The target is a 2-iminobutanoate/2-iminopropanoate deaminase from Acidobacteriota: MNLMKSARTKQSLVLAALITLSASATAFAQNKVIGFTKGTPLSEGYIAGNTLYIAGHIGTDAQGKVIGIDITQQTTNAIVAVKKVIEDAGFQDADIVSVTIYVTDLNDVPAMNAVYKKLIPDPKPARATVQVAGLIGGAKIEISAIAVKH

The starting binder is a 123-residue nanobody: QVQLQESGGGLVQPGGSLRLSCAASGFLSKFDLLNWVRQAPGEGREWVSSIYVSFDISYYADSVKGRFTIARDNVKNTLYLLMDSLKSDDTAVYYCARAAVISRGGRLIFASWGQGTQVTVSS

Structure prediction before any mutation:
């Protein structure tokens, strides 16, 4: 009588552990891709394990006519778009660990930094800032980032 | 679906003040950029000012810095433009517009426009 109760209890614990491990693996397999549309060349973000890779974002309007004229506006818009990917992925702004900034004119860096300091939380992530020959859509700035949970 | 409706336009003398309102119906995302854009007769649209809903960040065109103030009342879901020291060059139809991030490289698109309100500055 007691041996059969003990065996059933151990079997139940083993089954519960296997179910828990399977559920954990299933949860990690979900939410890999943020903002992918079939036929497009990129995802807005991509989760691999505890790491979120955030695509480069520019800050111009898609119609190219009204907003995002100067570096201050474009920097703000690009950072807000990065923050949207972070939220959609279930991450936090404080999870940002690496940022790459592409500009077409290094003379814009002081004005860009003024926006960046305001919008990116402390402690500031690691960062590269480079001048490039050109950016998509004639943008002044493009920002990519990597976030890590924990 | 966000709908926008401006009010508060009118005739004012140079040096005067005016407050424009933009009532928003529907849900505004915290990532939305709210804008004032103006168009003078026979001219293209000119950006005036912007505010992000959640970040308390506002921007002004150089032509209006120090004279105009953009503000939002989250309780009333209303965007304001307080215009001081008005000049004849400020005569235009003023539009409220919502720009949202699209999923193709993070660019903004104007997803909602108001009907416009006329501001006329003349002596």
């Amino acid at each position: 009588m007691n041996l059969m109760k003990s065996a059933r209890t151990k079997q139940s614990l083993v089954l519960a552990a296997l179910i828990t491990l399977s559920a954990s693996a299933t949860a990690f397999a979900q939410n890999k891709v943020i903002g992918f549309t079939k036929g497009t060349p990129l995802s807005e973000g991509y989760i691999a394990g505890n790491t979120l890779y955030i695509a480069g974002h520019i800050g111009t309007d898609a119609q190219g006519k009204v907003i995002g004229i100067d570096i201050t506006q474009q920097t703000t818009n690009a950072i807000v778009a990065v923050k949207k990917v972070i939220e959609d992925a279930g991450f936090q702004d404080a999870d940002i660990v690496s940022v790459t900034i592409y500009v077409t004119d290094l003379n814009d860096v002081p004005a860009m930094n003024a926006v960046y300091k305001k919008l990116i939380p402390d402690p500031k992530p690691a960062r590269a800032t480079v001048q490039v020959a050109g950016l998509i859509g004639g943008a002044k700035i493009e920002i990519s980032a990597i976030a890590v949970k924990h | 679906q966000v709908q926008l409706q401006e009010s508060g336009g009118g005739l004012v003398q140079p040096g005067g003040s005016l407050r424009l309102s933009c009532a928003a119906s529907g849900f505004l995302s915290k990532f939305d950029l709210l804008n004032w854009v103006r168009q003078a007769p026979g001219e293209g649209r000119e950006w005036v000012s912007s505010i992000y809903v959640s970040f308390d960040i506002s921007y002004y065109a150089d032509s209006v810095k120090g004279r105009f103030t953009i503000a939002r009342d989250n309780v009333k879901n209303t965007l304001y433009l307080l215009m001081d020291s008005l000049k004849s060059d400020d005569t235009a139809v003023y539009y409220c517009a919502r720009a949202a991030v699209i999923s193709r490289g993070g660019r903004l698109i104007f997803a909602s426009w108001g009907q416009g309100t006329q501001v006329t500055v003349s002596s």

The site centres on the target helix spanning Thr72 to Asp88. Binder Phe31, Tyr52, Phe55, Ile57, Tyr59 and Val101 lie along it, and binder Lys30 forms a salt bridge with target Glu87. CDR3 also meets target Glu44 and the stretch from Ile58 to Ile67. Numbering is sequential along each chain, not by antibody convention. All structures and binding changes come from a computational model, and none is measured.

The first variant carries histidine in place of Phe31, tyrosine in place of Asp56 and tyrosine in place of Ser103, and its predicted affinity falls sharply. In the parent sequence, Phe31 of CDR1 rests against target Val80, Lys83, Lys84 and Glu87, while Asp56 grazes Lys118 and Ser103 meets Glu44. The variant cannot be placed reliably, so its contacts are unknown, but polar histidine may cover Val80 less well. The starting sequence remains the parent.

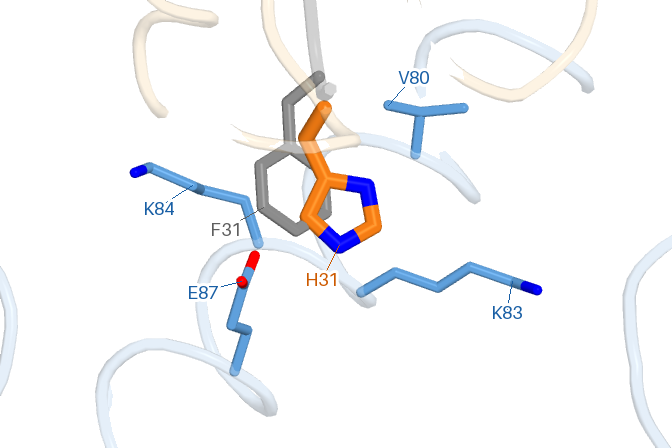
Histidine (orange) in place of binder Phe31 (gray), with target Val80, Lys83, Lys84 and Glu87 (blue). Throughout, dashed lines are the polar contacts of just the one model drawn; a bond that most other predictions lack is treated as absent in the text.

The variant with glycine in place of Leu33, asparagine in place of Ser103 and lysine in place of Leu108 is predicted to be strongly affinity-reducing. Leu108 of CDR3 contacts target Ile67 and Asn77, which Leu33 also brushes, and makes backbone hydrogen bonds with Thr60 and Ala62. No dependable pose emerges, possibly because a charge suits this partly nonpolar spot poorly. These mutations are dropped.

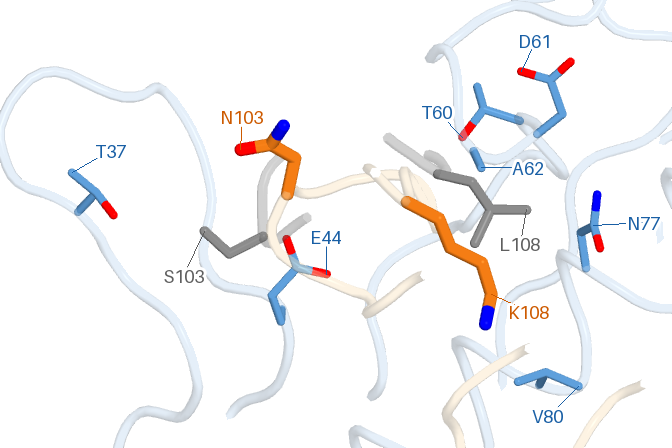
Lysine in place of Leu108 and asparagine in place of Ser103, near target Glu44, Thr60, Ala62 and Asn77.

Glycine in place of Ile102, leucine in place of Arg104 and tyrosine in place of Phe110 are examined together: modelled binding worsens greatly. In the parent CDR3, Ile102 skims target Ala62, the Arg104 backbone bonds to Glu44, and Phe110 lies against Asp61, Val66 and Ile67. The new arrangement is uncertain, though glycine may loosen the loop. The parent is kept.

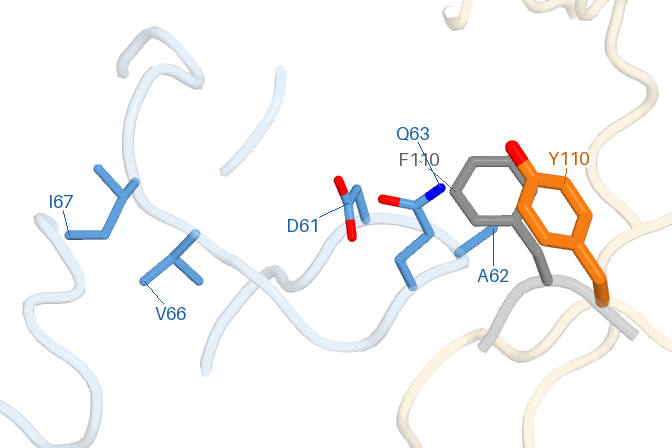
Tyrosine in place of Phe110, beside target Asp61, Ala62, Gln63, Val66 and Ile67.

With aspartate in place of Phe55, serine in place of Tyr59 and serine in place of Ile109, computed affinity drops steeply. In CDR2, Phe55 covers target Val80 and Lys83, and Tyr59 both touches and hydrogen-bonds to Thr76; Ile109 of CDR3 is peripheral. Removing both rings plausibly uncovers the helix, and the variant, which has no clear binding mode, is discarded.

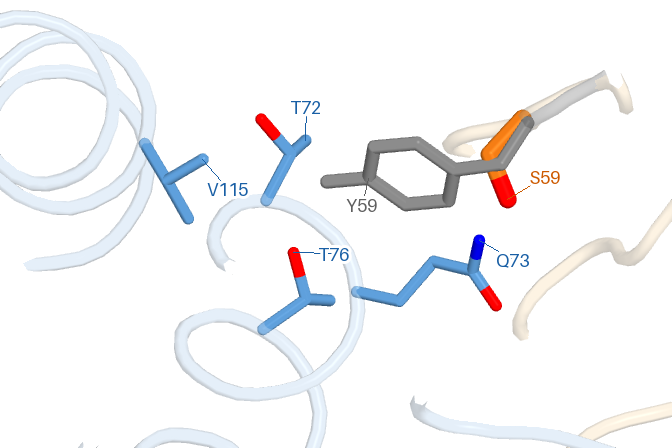
Serine in place of Tyr59, overlaid on the parent pose, with target Thr72, Gln73, Thr76 and Val115.

The combination of leucine in place of Ile57, isoleucine in place of Val101 and arginine in place of Ile109 is predicted to be affinity-enhancing. Residue 57 keeps target Leu119 and exchanges Thr76 for Lys118. Residue 101 keeps Lys84 but leaves Ala81, and Arg109 only grazes Ala62. Elsewhere, binder Trp47 loses Val66 and Ser103 loses Glu44. The reshaped aliphatic side chains may fit the helices better, but the contacts do not clearly explain the gain. This variant becomes the parent sequence.

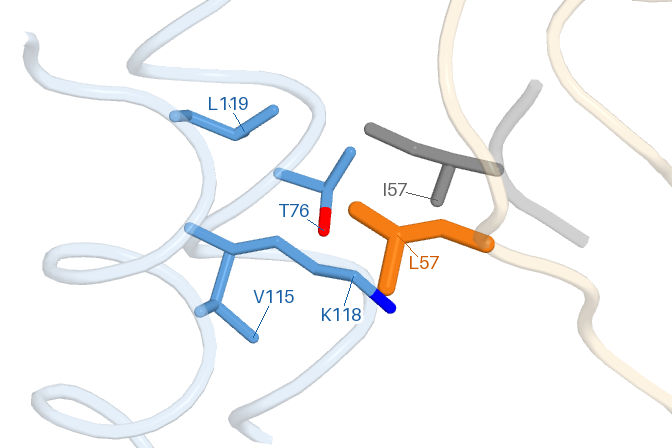
Leucine in place of Ile57, with target Thr76, Val115, Lys118 and Leu119.

Next come methionine in place of Phe31, phenylalanine in place of Tyr52 and isoleucine in place of Leu108: expected binding is far weaker. The parent has Phe31 on the helix, Leu108 on target Ala62, and Tyr52 against Thr76 and Val80 with a hydrogen bond to Asn77. These conservative changes remove a ring and a hydroxyl, either of which could matter, and leave no trustworthy pose. None is retained.

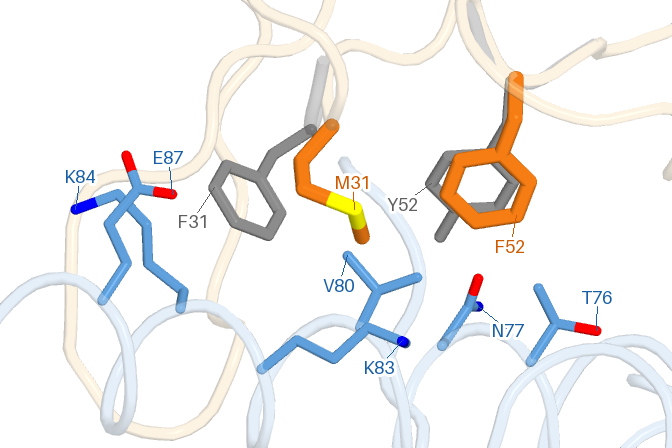
Methionine in place of Phe31 and phenylalanine in place of Tyr52, overlaid on the parent pose, with target Thr76, Asn77, Val80 and Lys84.

When the binder takes glutamine in place of Phe31, arginine in place of Asp56 and glycine in place of Ser103, predicted affinity falls heavily. Asp56 and Ser103 make only glancing contacts, so loss of the Phe31 ring is a likely cause, although arginine near target Lys118 could add repulsion. The new interface is unresolved, and the parent stands.

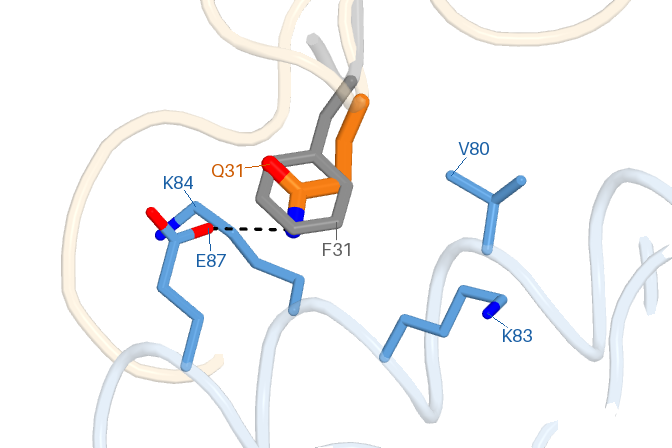
Glutamine in place of Phe31, facing target Val80, Lys83, Lys84 and Glu87.

A variant with phenylalanine in place of Tyr52, glycine in place of Asp56 and arginine in place of Leu57 is computed to be strongly affinity-reducing. It lacks the hydroxyl that reaches target Asn77 and puts a positive charge where leucine meets Lys118 and Leu119. Either could explain why it finds no definite position. It is set aside.

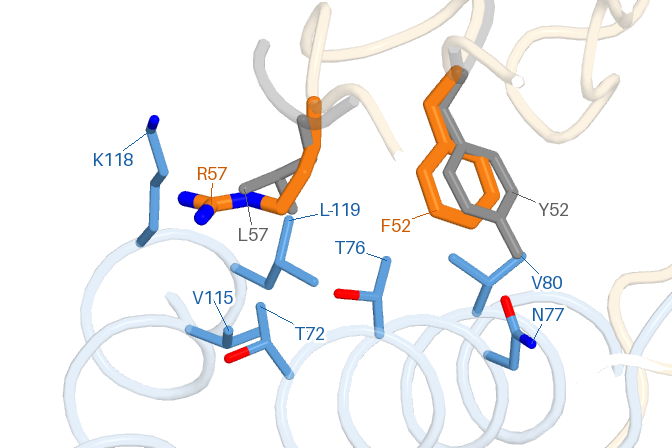
Arginine in place of Leu57 and phenylalanine in place of Tyr52, overlaid on the parent pose, with target Thr76, Asn77, Lys118 and Leu119.

Methionine in place of Phe55, valine in place of Leu57 and leucine in place of Arg104 are tested jointly: modelled binding is much worse. In this parent, Phe55 and Leu57 share target Leu119, while Arg104 lies against Ile34 and bonds to the Asp88 backbone. Thinner hydrophobic cover or loss of that bond may be responsible, but the variant's contacts cannot be assigned. The parent is unchanged.

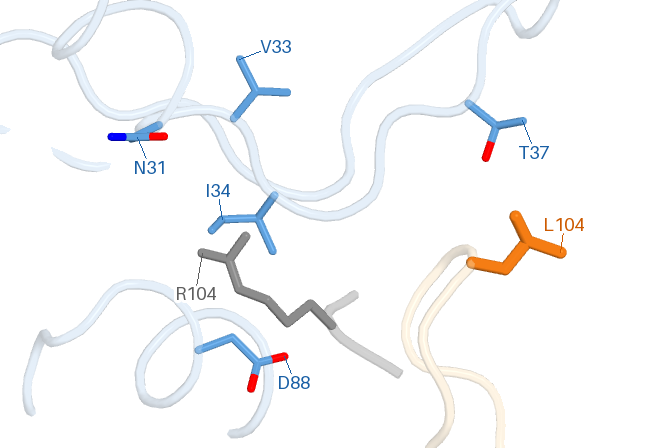
Leucine in place of Arg104, overlaid on the parent pose, with target Val33, Ile34, Thr37 and Asp88.

The binder is then modified only by phenylalanine in place of Tyr52, and its predicted affinity falls sharply. A ring remains available for target Thr76 and Val80, yet the complex is no longer well defined. Since only the hydroxyl is removed, the hydrogen bond to Asn77 appears critical. This mutation could by itself account for both earlier losses that include it, and it is not kept.

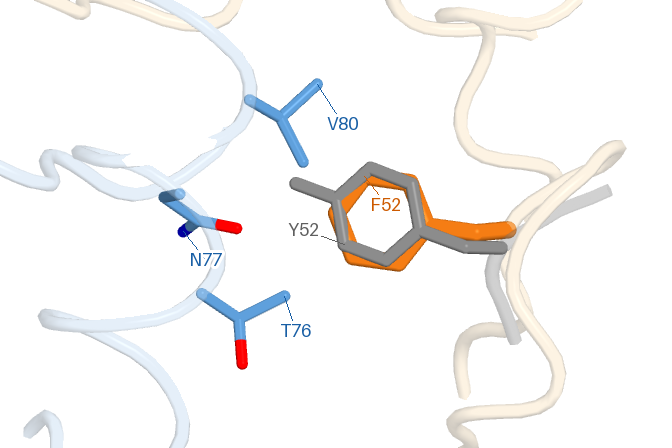
Phenylalanine in place of Tyr52, with target Thr76, Asn77 and Val80.

The single mutant with asparagine in place of Gly105 is predicted to be affinity-enhancing. The parent glycine bonds through its backbone to target Asp88, whereas asparagine settles against Ile58 and pairs with it backbone to backbone. In the binder framework, Val37 gains target Val66, and Trp47 gains Val66 and Gln73; in CDR2, Leu57 loses Lys118. A less flexible residue may steady CDR3 in this arrangement. The mutation joins the parent sequence.

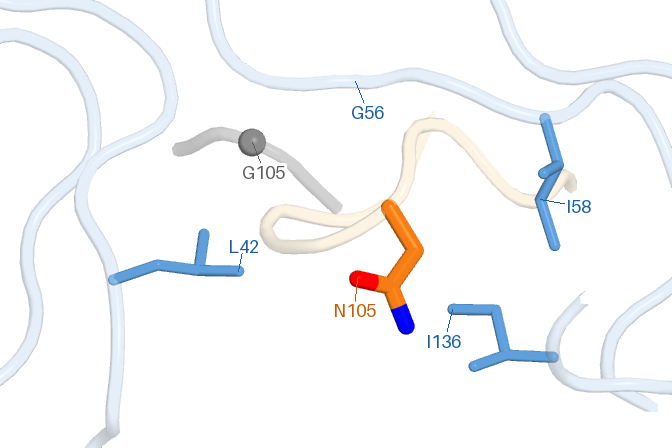
Asparagine in place of Gly105, with the earlier binder overlaid on the new pose, near target Leu42, Gly56, Ile58 and Ile136.

Proline in place of Val53, asparagine in place of Ile102 and tyrosine in place of Phe110 are examined together: computed binding improves. The pose shifts, and neither Pro53 nor Asn102 holds a lasting target contact. Phe110 has a backbone bond to target Gln63 and leans on Val66 and Ile67, whereas Tyr110 lies against Ala62 and Gln63. Binder Phe55 gains Leu119, Leu57 regains Lys118 and Leu108 gains Ala62, while the framework releases Val66 and Ile67. No single mutation can be credited, but Tyr110, earlier part of a large loss, is evidently acceptable here. All three are carried forward.

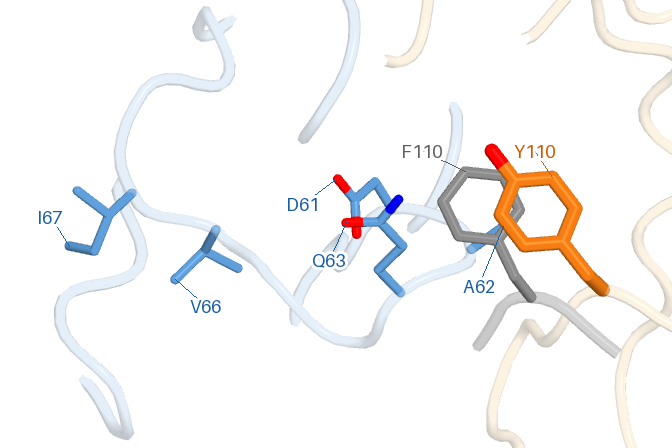
Tyrosine in place of Phe110, with target Asp61, Ala62, Gln63, Val66 and Ile67.

With histidine in place of Tyr52, tyrosine in place of Asp56 and arginine in place of Asn105, expected affinity drops greatly. In the parent, Tyr52 still bonds to target Asn77, the Asp56 backbone bonds to Lys118, and Asn105 now merely brushes Glu44. Histidine may be too short to stand in for tyrosine, although no reliable pose is available to confirm this. The parent is retained.

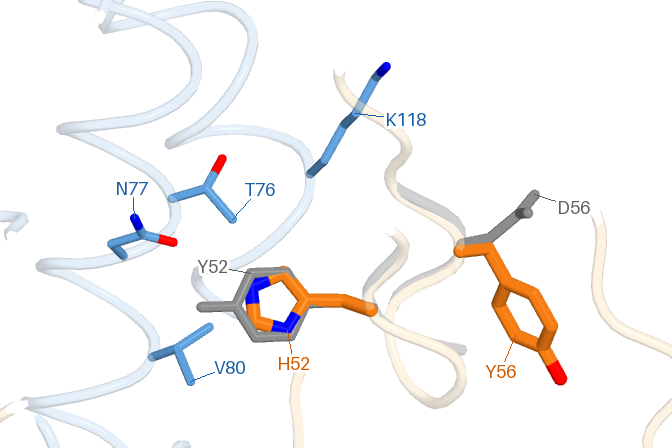
Histidine in place of Tyr52 and tyrosine in place of Asp56, with target Thr76, Asn77, Val80 and Lys118.

The variant with methionine in place of Leu34 is predicted to be roughly affinity-neutral. Neither side chain at this CDR1 position engages the target consistently, which fits the lack of effect. Leucine is kept.

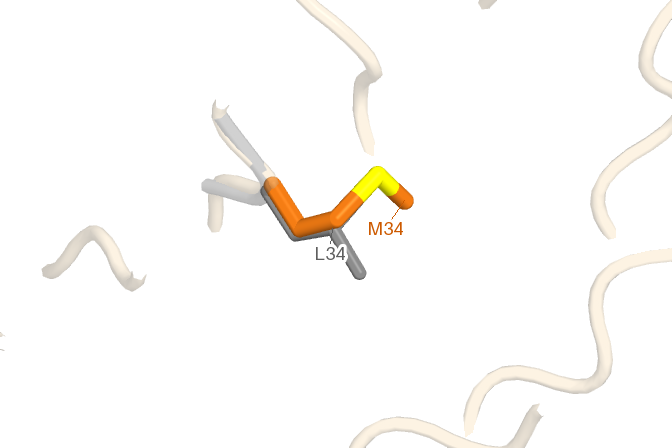
Methionine in place of Leu34, with no target residue near enough to draw.

Threonine in place of Tyr52 is tested alone: modelled binding worsens greatly. Threonine has a hydroxyl, but probably cannot both cover target Thr76 and Val80 and reach Asn77, and its placement is uncertain. Together with the phenylalanine result, this suggests a need for a hydroxyl held at the end of a long ring-bearing side chain. Tyrosine stays.

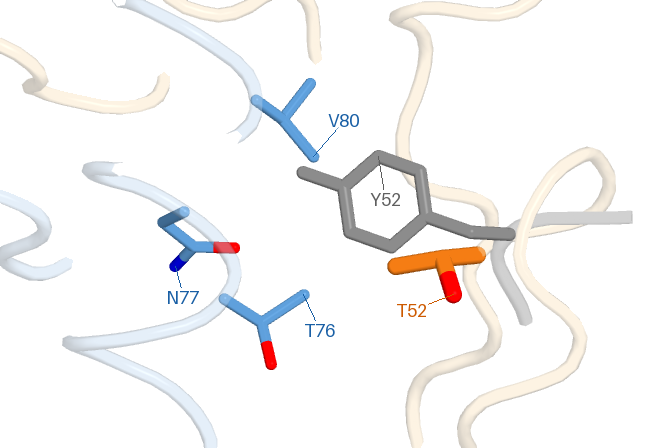
Threonine in place of Tyr52, with target Thr76, Asn77 and Val80.

The best design carries Pro53, Leu57, Ile101, Asn102, Asn105, Arg109 and Tyr110, and is predicted to bind far better than the start, with a confidently modelled interface: QVQLQESGGGLVQPGGSLRLSCAASGFLSKFDLLNWVRQAPGEGREWVSSIYPSFDLSYYADSVKGRFTIARDNVKNTLYLLMDSLKSDDTAVYYCARAAINSRNGRLRYASWGQGTQVTVSS

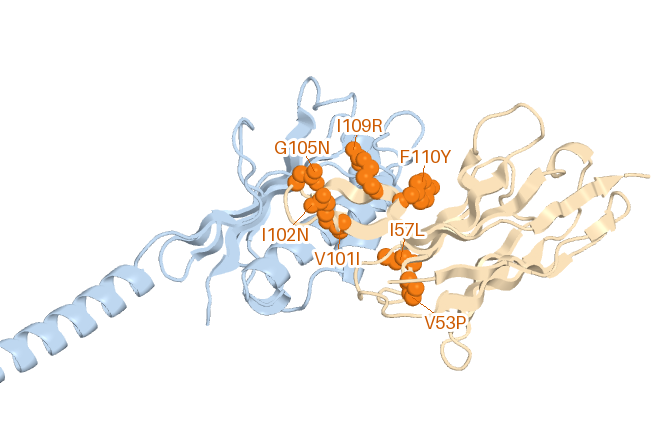
The final complex, with the target pale blue, the binder pale orange and side chains that differ from the start as orange spheres.

The predictions favor a binder that covers the target helix around Thr76 and Val80 with aromatic side chains. Tyrosine at binder position 52, hydrogen-bonded to target Asn77, is the best-supported requirement. Binder Phe31, Phe55 and Tyr59 complete this surface, though the evidence for them comes from combined mutations. Aliphatic residues suit position 57, beside target Leu119, and position 101, beside target Lys84. At the polar edge, binder Lys30 pairs with Glu87 and Ser103 bonds to Lys84 and Asp88.

In CDR3, the predictions favor asparagine over glycine at 105, with Leu108 and Tyr110 against the target loop at Ala62. They disfavor replacing Tyr52, even with phenylalanine. Less certainly, they argue against removing the rings at 31, 55 and 59 or placing a positive charge at 57 or 108.